# Building a minibinder against a rubrerythrin diiron-binding domain protein

The target is a bacterial rubrerythrin diiron-binding domain-containing protein, and the binder is a 63-residue minibinder.

Target sequence: MEGIQTLSRLDAALISEKKTIDFFVEQAKRIKNPLGKEMLKDLTEKGRRNFRMLYRLRRRRTGRRFTASDSAGEPVFVFGDRADDFETGLSREIARALTDYDDYTILEAASSLIEKASTYFSHFSGMIKDPAEKELFRSLAGMKRENFLDIRDVEEYLKDPASWFAEKEHHGLDGA

Starting binder sequence: MKEKLKEFIENSDLLEEDKEENKDAIEDFFENGDEEARDDALLLFDVFDPDAYEEFKKLLDQV

The structures and the binding effects below are all computed, with binding judged by how a model scores the interface; nothing here was measured.

## The loop before helix 2, and the helix facing R65

The first variant is L14->M. L14 sits in the binder loop just ahead of helix 2, and in the starting model it has no lasting contact with the target. The variant is expected to be a much stronger binder than the starting design, so M14 is carried forward into the parent sequence. The new methionine doesn't touch the target either. This swaps one greasy side chain for another, and the contacts don't explain the size of the gain.

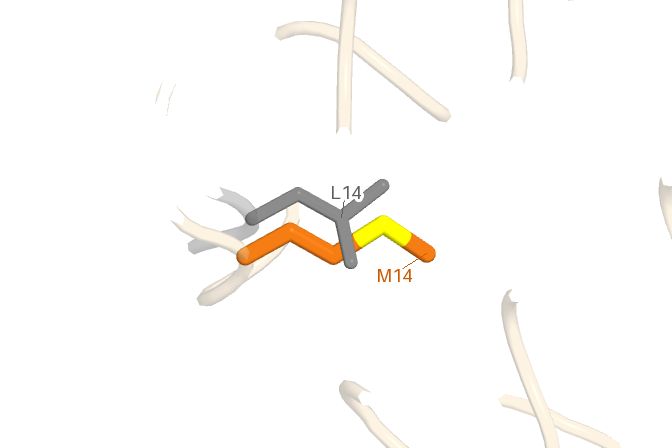
Close-up of L14->M, with the old side chain in gray and the new one in orange; no target residue is close enough to be drawn in blue. Only one of the repeated predictions is pictured each time, with dashes for its possible hydrogen bonds; the discussion ignores those that don't recur across predictions.

Next comes D24->S + A25->G, on binder helix 2. In the parent sequence, D24 forms a salt bridge with the target's R65, while A25 only grazes that same arginine. The double variant is predicted to bind more weakly, and the parent sequence stays as it was. S24 and G25 both sit near R65 without gripping it, although the binder's E21 picks up a salt bridge to R65. A likely reason is that serine has no charge to offer an arginine, but the two substitutions came together, so the loss can't be pinned on either one.

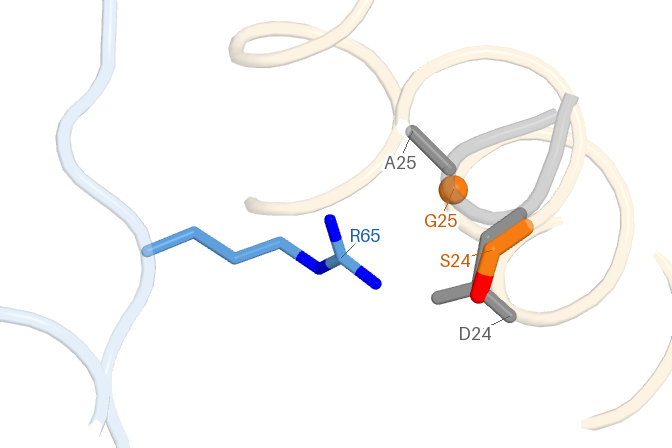
Close-up of D24->S and A25->G beside the target's R65.

## F48 on helix 3, and a return to R65

F48->M changes a residue on binder helix 3. The phenylalanine lies against R48, F51 and R52 of the target, so it meets one aromatic ring and two arginines. With methionine there, the modelled interaction gets much weaker, and F48 stays. M48 keeps its contact with R48 but loses F51 and R52. Since this is a single substitution, the predicted loss belongs to it, and the likely reason is that a slim, flexible chain doesn't replace a broad aromatic ring here.

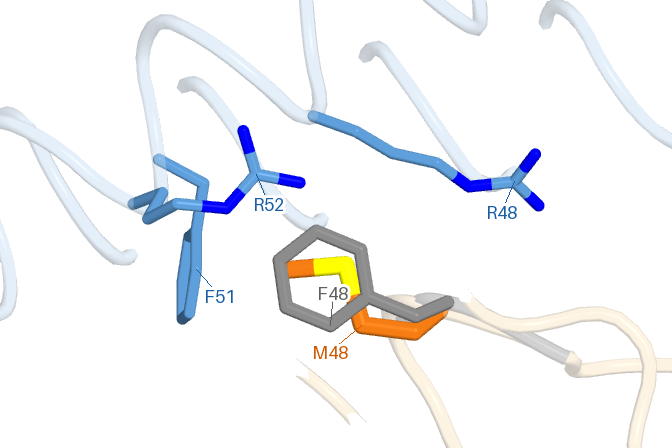
Close-up of F48->M with the target's R48, F51 and R52.

A25->T goes back to helix 2, this time with D24 left alone. A25 has only that light brush with R65. The variant is predicted to bind worse than the parent sequence, so the alanine is kept. That may look odd at first, because T25 gains a hydrogen bond to R65 and sits against it, and the binder's D34 adds a salt bridge to the same arginine. Elsewhere, though, E21 loses its salt bridge to R59 and D24 loses its own to R65. One reading is that the new contacts don't make up for the charge pairs that disappear.

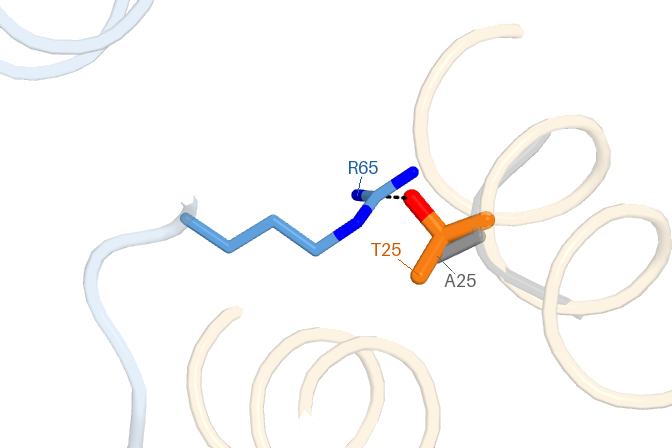
Close-up of A25->T beside the target's R65.

## The acidic face of helix 2

E17->A + E21->S changes two glutamates on binder helix 2. E17 lies against R52 and forms salt bridges with R52 and R56. E21 rests on the ring of Y55 and pairs with R59. Without the two acids, the variant is expected to be a weaker binder, and the parent sequence is unchanged. A17 comes only marginally close to R52 and R56, and S21 does the same with Y55 and R56. The result fits the loss of negative charge in front of three arginines, though it doesn't say which glutamate matters more.

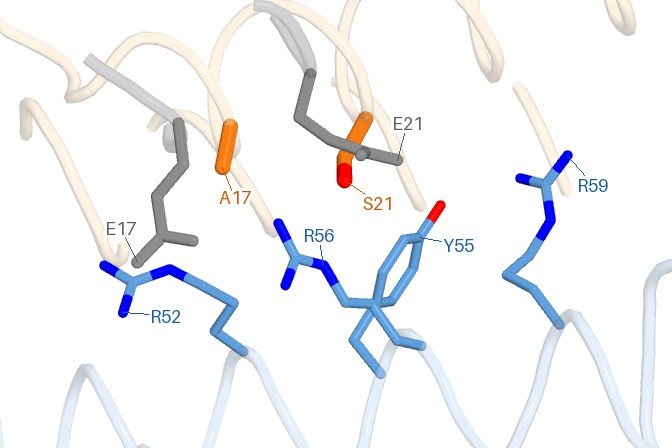
Close-up of E17->A and E21->S with the target's R52, Y55, R56 and R59.

E21->L + P50->K returns to position 21 and adds a change at the start of helix 4. E21 still has its contact with Y55 and its salt bridge to R59, while P50 makes only slight contact with V25 and R48 of the target. This variant is predicted to bind more tightly, and both substitutions go into the parent sequence. L21 gives up the charge pair with R59 but keeps its place against Y55. K50 forms a salt bridge with the target's D22, and also sits near K18, which carries the same charge. Leucine on a tyrosine ring is a reasonable greasy match, and lysine suits an aspartate, but the pair doesn't show how the gain is shared.

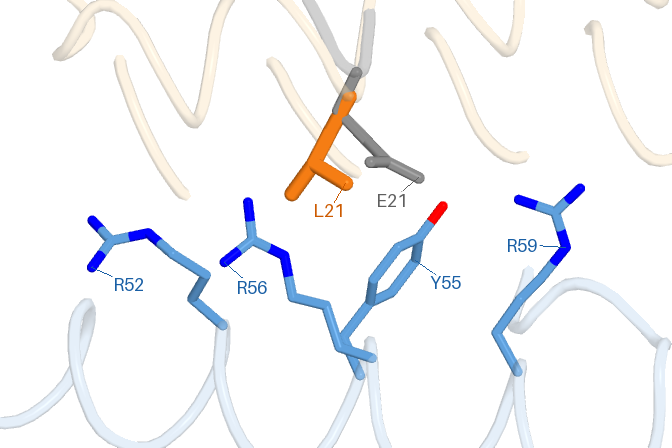
Close-up of E21->L with the target's R52, Y55, R56 and R59.

## Both helices against the arginine-rich surface

L44->P + F48->I changes two greasy residues on helix 3. L44 lies against Y55, and F48 covers R48, F51 and R52. The modelled interaction gets far weaker, and neither substitution is kept. The model no longer places this binder with any confidence, so there are no new contacts worth reading. Proline often disrupts a helix, which could be part of the problem, but the isoleucine arrived with it and the two can't be separated.

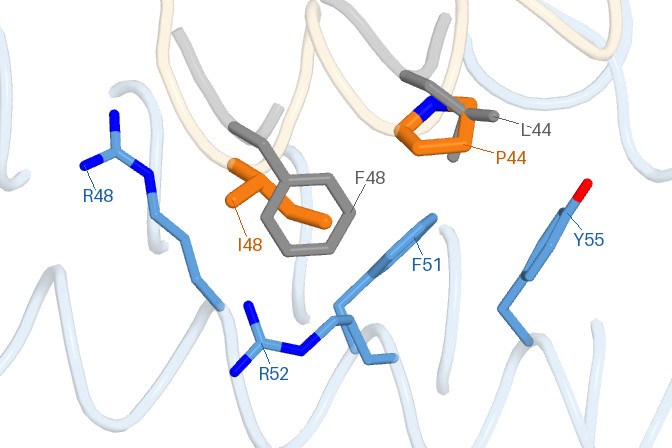
Close-up of L44->P and F48->I with the target's R48, F51, R52 and Y55.

D18->Y + D24->E is a pair on helix 2. D18 forms a salt bridge with R52, and D24 now bridges both R59 and R65. The variant is predicted to bind much worse, so both aspartates remain. Y18 makes a hydrogen bond to the target's E45 and lies against E45, R48 and R52, and L21 gains contact with R52 and R56. Against that, E24 merely approaches R65, and E17 loses its salt bridges to R52 and R56. Tyrosine brings new contacts but no negative charge, and the likely cost is the set of acid-arginine pairs that vanishes.

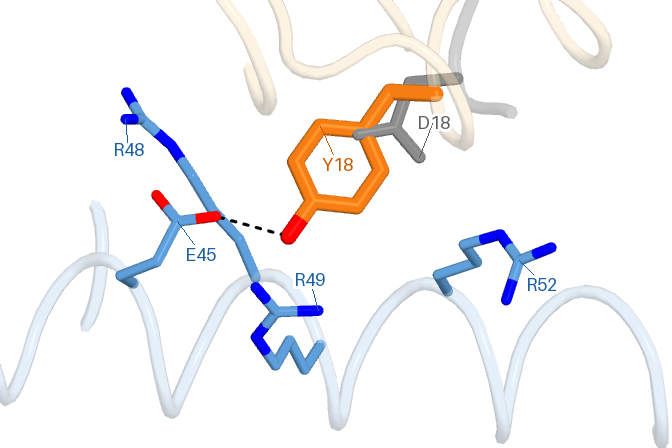
Close-up of D18->Y with the target's E45, R48, R49 and R52.

E17->R + A37->G follows, with one change on each helix. E17 touches R52 and forms salt bridges with R52 and R56; A37, on helix 3, rests against R65. This variant is expected to be a far weaker binder, and the parent sequence stands. The model gives no trustworthy placement for it, so its contacts can't be compared. Arginine at position 17 would bring positive charge towards two target arginines, which probably repels, though the glycine may contribute too.

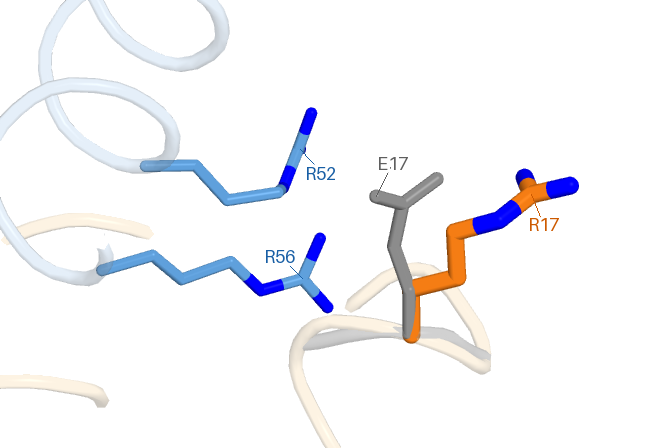
Close-up of E17->R, with the variant laid onto the earlier design's pose, beside the target's R52 and R56.

## The middle of helix 3

In A37->F + L43->S, both substitutions are on helix 3. A37 sits against R65, while L43 reaches K18, F66, T67 and A68. The pair is predicted to bind much more weakly, and the parent sequence doesn't change. The binder settles into a different pose. There, F37 has no lasting contact, and S43 lies by Y55 and R65, with its side chain hydrogen-bonded to the backbone of F66. A small polar serine can't fill the greasy role of leucine, which may be why the old arrangement is lost, but the larger residue at 37 could equally be involved.

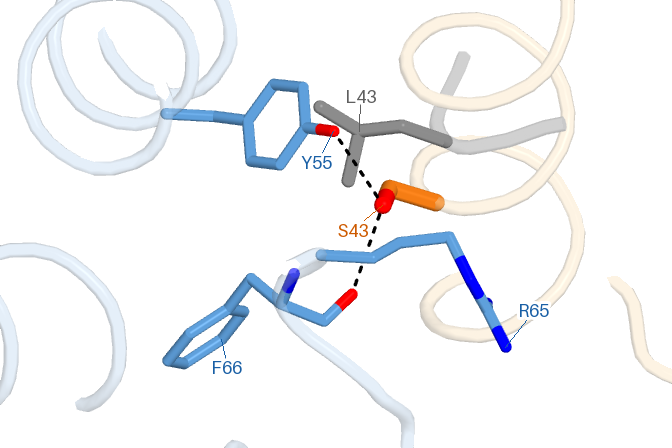
Close-up of L43->S, with the old binder laid onto the new pose, beside the target's Y55, R65 and F66.

D40->S + K50->P combines a helix 3 change with one that restores the original proline at position 50. D40 makes a hydrogen bond to Y55, sits against Y55 and R65, and forms a salt bridge with R65. K50 pairs with D22 while lying near K18. The variant is predicted to bind better, and both substitutions are carried forward. S40 keeps the hydrogen bond to Y55, touches R65 and T67, and adds a side-chain hydrogen bond to the backbone of F66. P50 goes back to light contact with V25 and R48. Elsewhere, E36 gains a salt bridge to R64, and D24 gains a hydrogen bond to R65 through its backbone, while A37 loses R65 and F48 loses F51. Serine is small and polar enough to hydrogen-bond here without a charge, but the gain belongs to the pair.

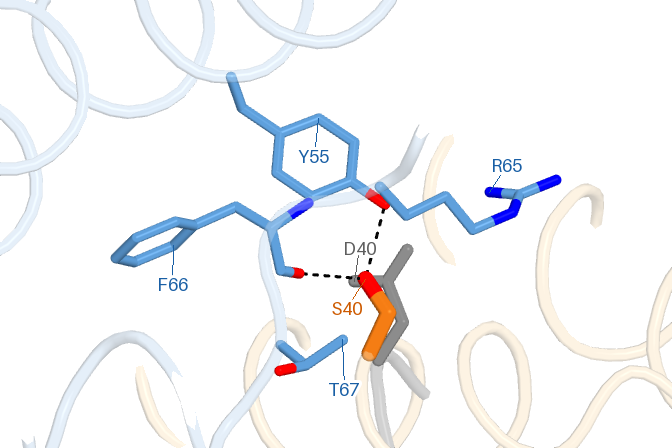
Close-up of D40->S with the target's Y55, R65, F66 and T67.

V47->N + F48->D puts polar residues at two neighbouring positions. V47 lies against K18 and F51, and its backbone hydrogen-bonds to R48. F48 covers R48 and R52. The modelled interaction gets much weaker, and the parent sequence is kept. The pose shifts, and neither N47 nor D48 holds on to the target. D18 finds a salt bridge to R56, but E17 loses R52 and E36 loses R64. The likely reason is the loss of greasy surface, which even a negative charge near arginines doesn't replace.

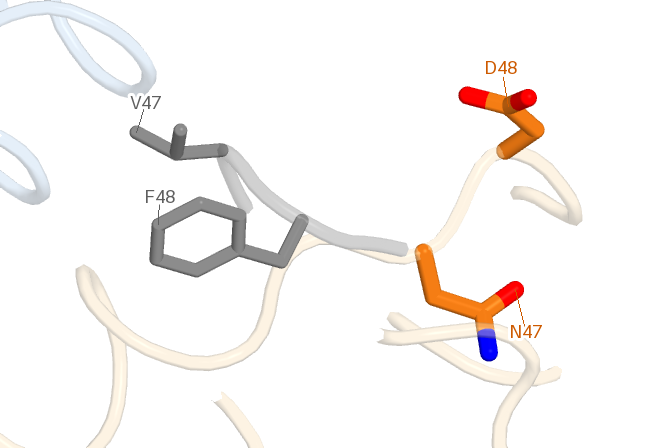
Close-up of V47->N and F48->D, with the old binder laid onto the new pose; no target residue is close enough to be drawn.

E36->K + L43->E changes charge at two helix 3 positions. E36 forms a salt bridge with R64 and touches T67. L43 is in contact with K18, F51, F66, T67, A68 and S71. The variant is predicted to bind more weakly, so both original residues stay. K36 now pairs with the target's D70 but sits near R64, a like charge. E43 retains only A68, and D39 loses its hydrogen bonds to the backbones of A68 and S69. A charged side chain is a poor stand-in for leucine among these neighbours, though K36 may share the blame.

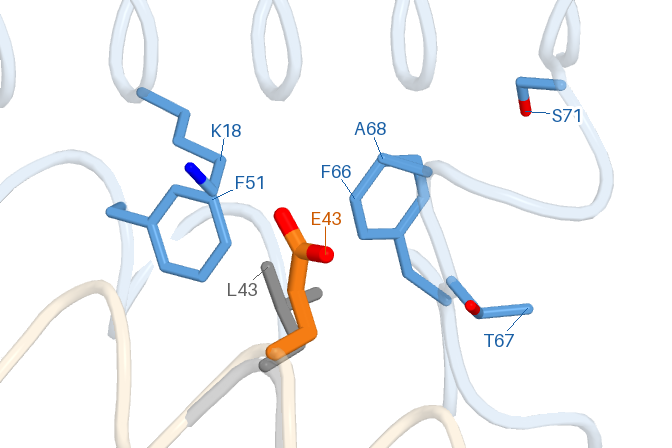
Close-up of L43->E with the target's K18, F51, F66, T67, A68 and S71.

## Acids and polar contacts along the edges

E17->D + E36->D shortens two acids without removing their charge. E17 holds R52 and R56 by salt bridges, and E36 holds R64 while touching T67. The variant is predicted to bind about as well as the parent sequence, which is therefore kept. D17 still lies against R52 and D36 against T67, but the salt bridges are gone from the model. Their loss would suggest a weaker binder, so the contacts don't explain the level result; the retained negative charge may help.

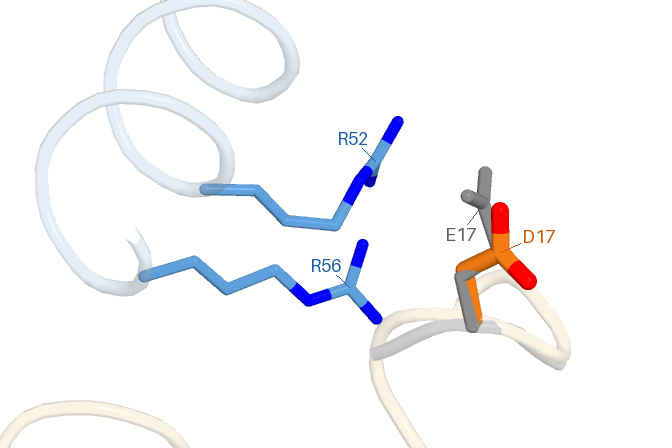
Close-up of E17->D with the target's R52 and R56.

D39->L removes a charge from helix 3. D39 touches T67 and A68, and its side chain hydrogen-bonds to S69 and to the backbones of A68 and S69. Despite that list, predicted binding is essentially unchanged, and D39 remains. L39 still touches T67 and has a backbone-to-backbone hydrogen bond with A68. Nearby, E36 comes to lie against R64 and makes a side-chain hydrogen bond to the backbone of R65. Those gains possibly offset what the aspartate gave.

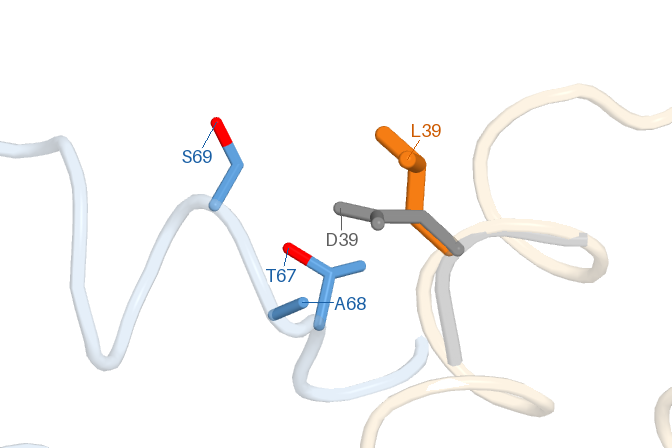
Close-up of D39->L with the target's T67, A68 and S69.

## The loop again, and the contact with R64 and R65

L15->M + A25->G pairs a loop residue with one on helix 2. L15 comes only slightly near E45 and R52, and A25 rests against R65. The modelled interaction stays at about the same strength, so the parent sequence carries on. M15 has the same faint contacts as the leucine. G25 loses most of its touch with R65, and D24 loses its backbone hydrogen bond there, while A37 regains contact with R65. Both substitutions are modest in size, which fits a small effect.

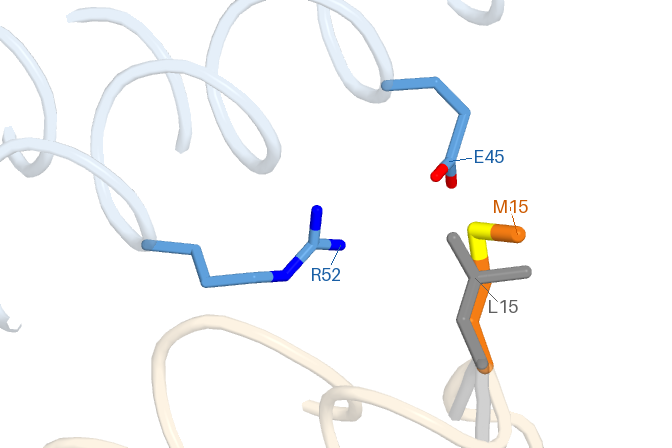
Close-up of L15->M with the target's E45 and R52.

A37->W places the largest side chain where a small one sits. A37 has only a slight contact with R65. The variant is predicted to bind worse, and the alanine is kept. W37 does lie against R64 and R65, D28 gains a salt bridge to R59, and F48 regains F51. In exchange, E17 loses its salt bridge to R56, and D39 loses its hydrogen bond to S69. A likely reading is that the bulky ring disturbs better contacts around it.

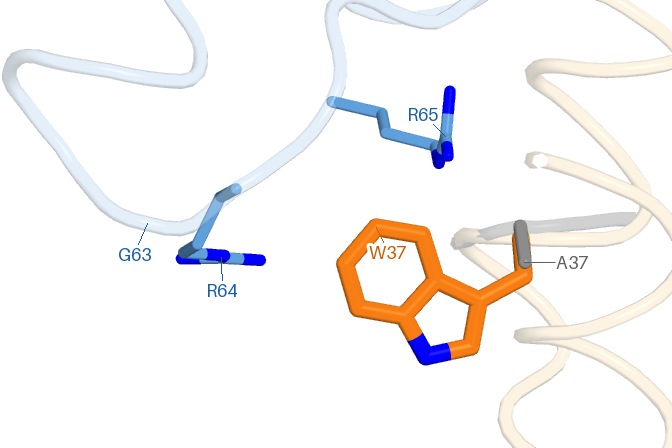
Close-up of A37->W with the target's G63, R64 and R65.

The best design overall is therefore the parent sequence reached with D40->S + K50->P. It differs from the start by L14->M, E21->L and D40->S, and is predicted to bind much more tightly than the starting design.

Final binder sequence: MKEKLKEFIENSDMLEEDKELNKDAIEDFFENGDEEARDSALLLFDVFDPDAYEEFKKLLDQV

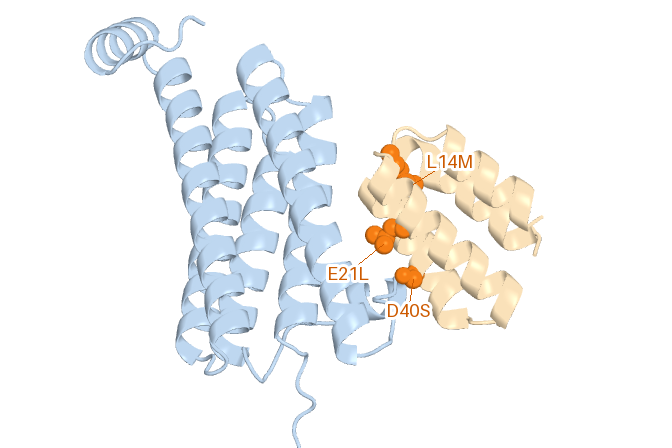
The whole final complex, with the target in pale blue, the binder in pale orange, and the side chains that differ from the start as orange spheres.

## What this target wants from a binder

The target presents a row of arginines (R48, R52, R56, R59, R64 and R65) with greasy and aromatic spots among them, and the predictions favor a binder that answers both.

On helix 2, they favor acids at 17, 18 and 24, facing the arginines. Every variant that removed a charge there was predicted to be weaker, though always alongside a second substitution. Aspartate at 17 seems tolerable, but glutamate at 24 came with a large predicted loss, shared with D18->Y. Position 21 is different: leucine against Y55 appears in a better-predicted pair, so not every site near an arginine needs an acid.

On helix 3, the clearest need is phenylalanine at 48. Methionine alone was predicted to be much worse, and isoleucine and aspartate fared badly in pairs. Greasy residues also look right at 43, 44 and 47, with the caveat that each was tested only in company. Serine at 40 suits the polar surroundings of Y55 and F66, again judged from a pair. Position 39 accepts either aspartate or leucine.

Near R65, small is favored. Threonine at 25 and tryptophan at 37 were each predicted to be worse on their own, even while touching the arginine more. An acid at 36 is a sensible choice opposite R64.

What to avoid, then, is positive charge facing the arginines, polar residues in the greasy part of helix 3, and bulk added just to gain a contact. The methionine at 14 is worth keeping for its large predicted gain, even though the contacts leave it unexplained.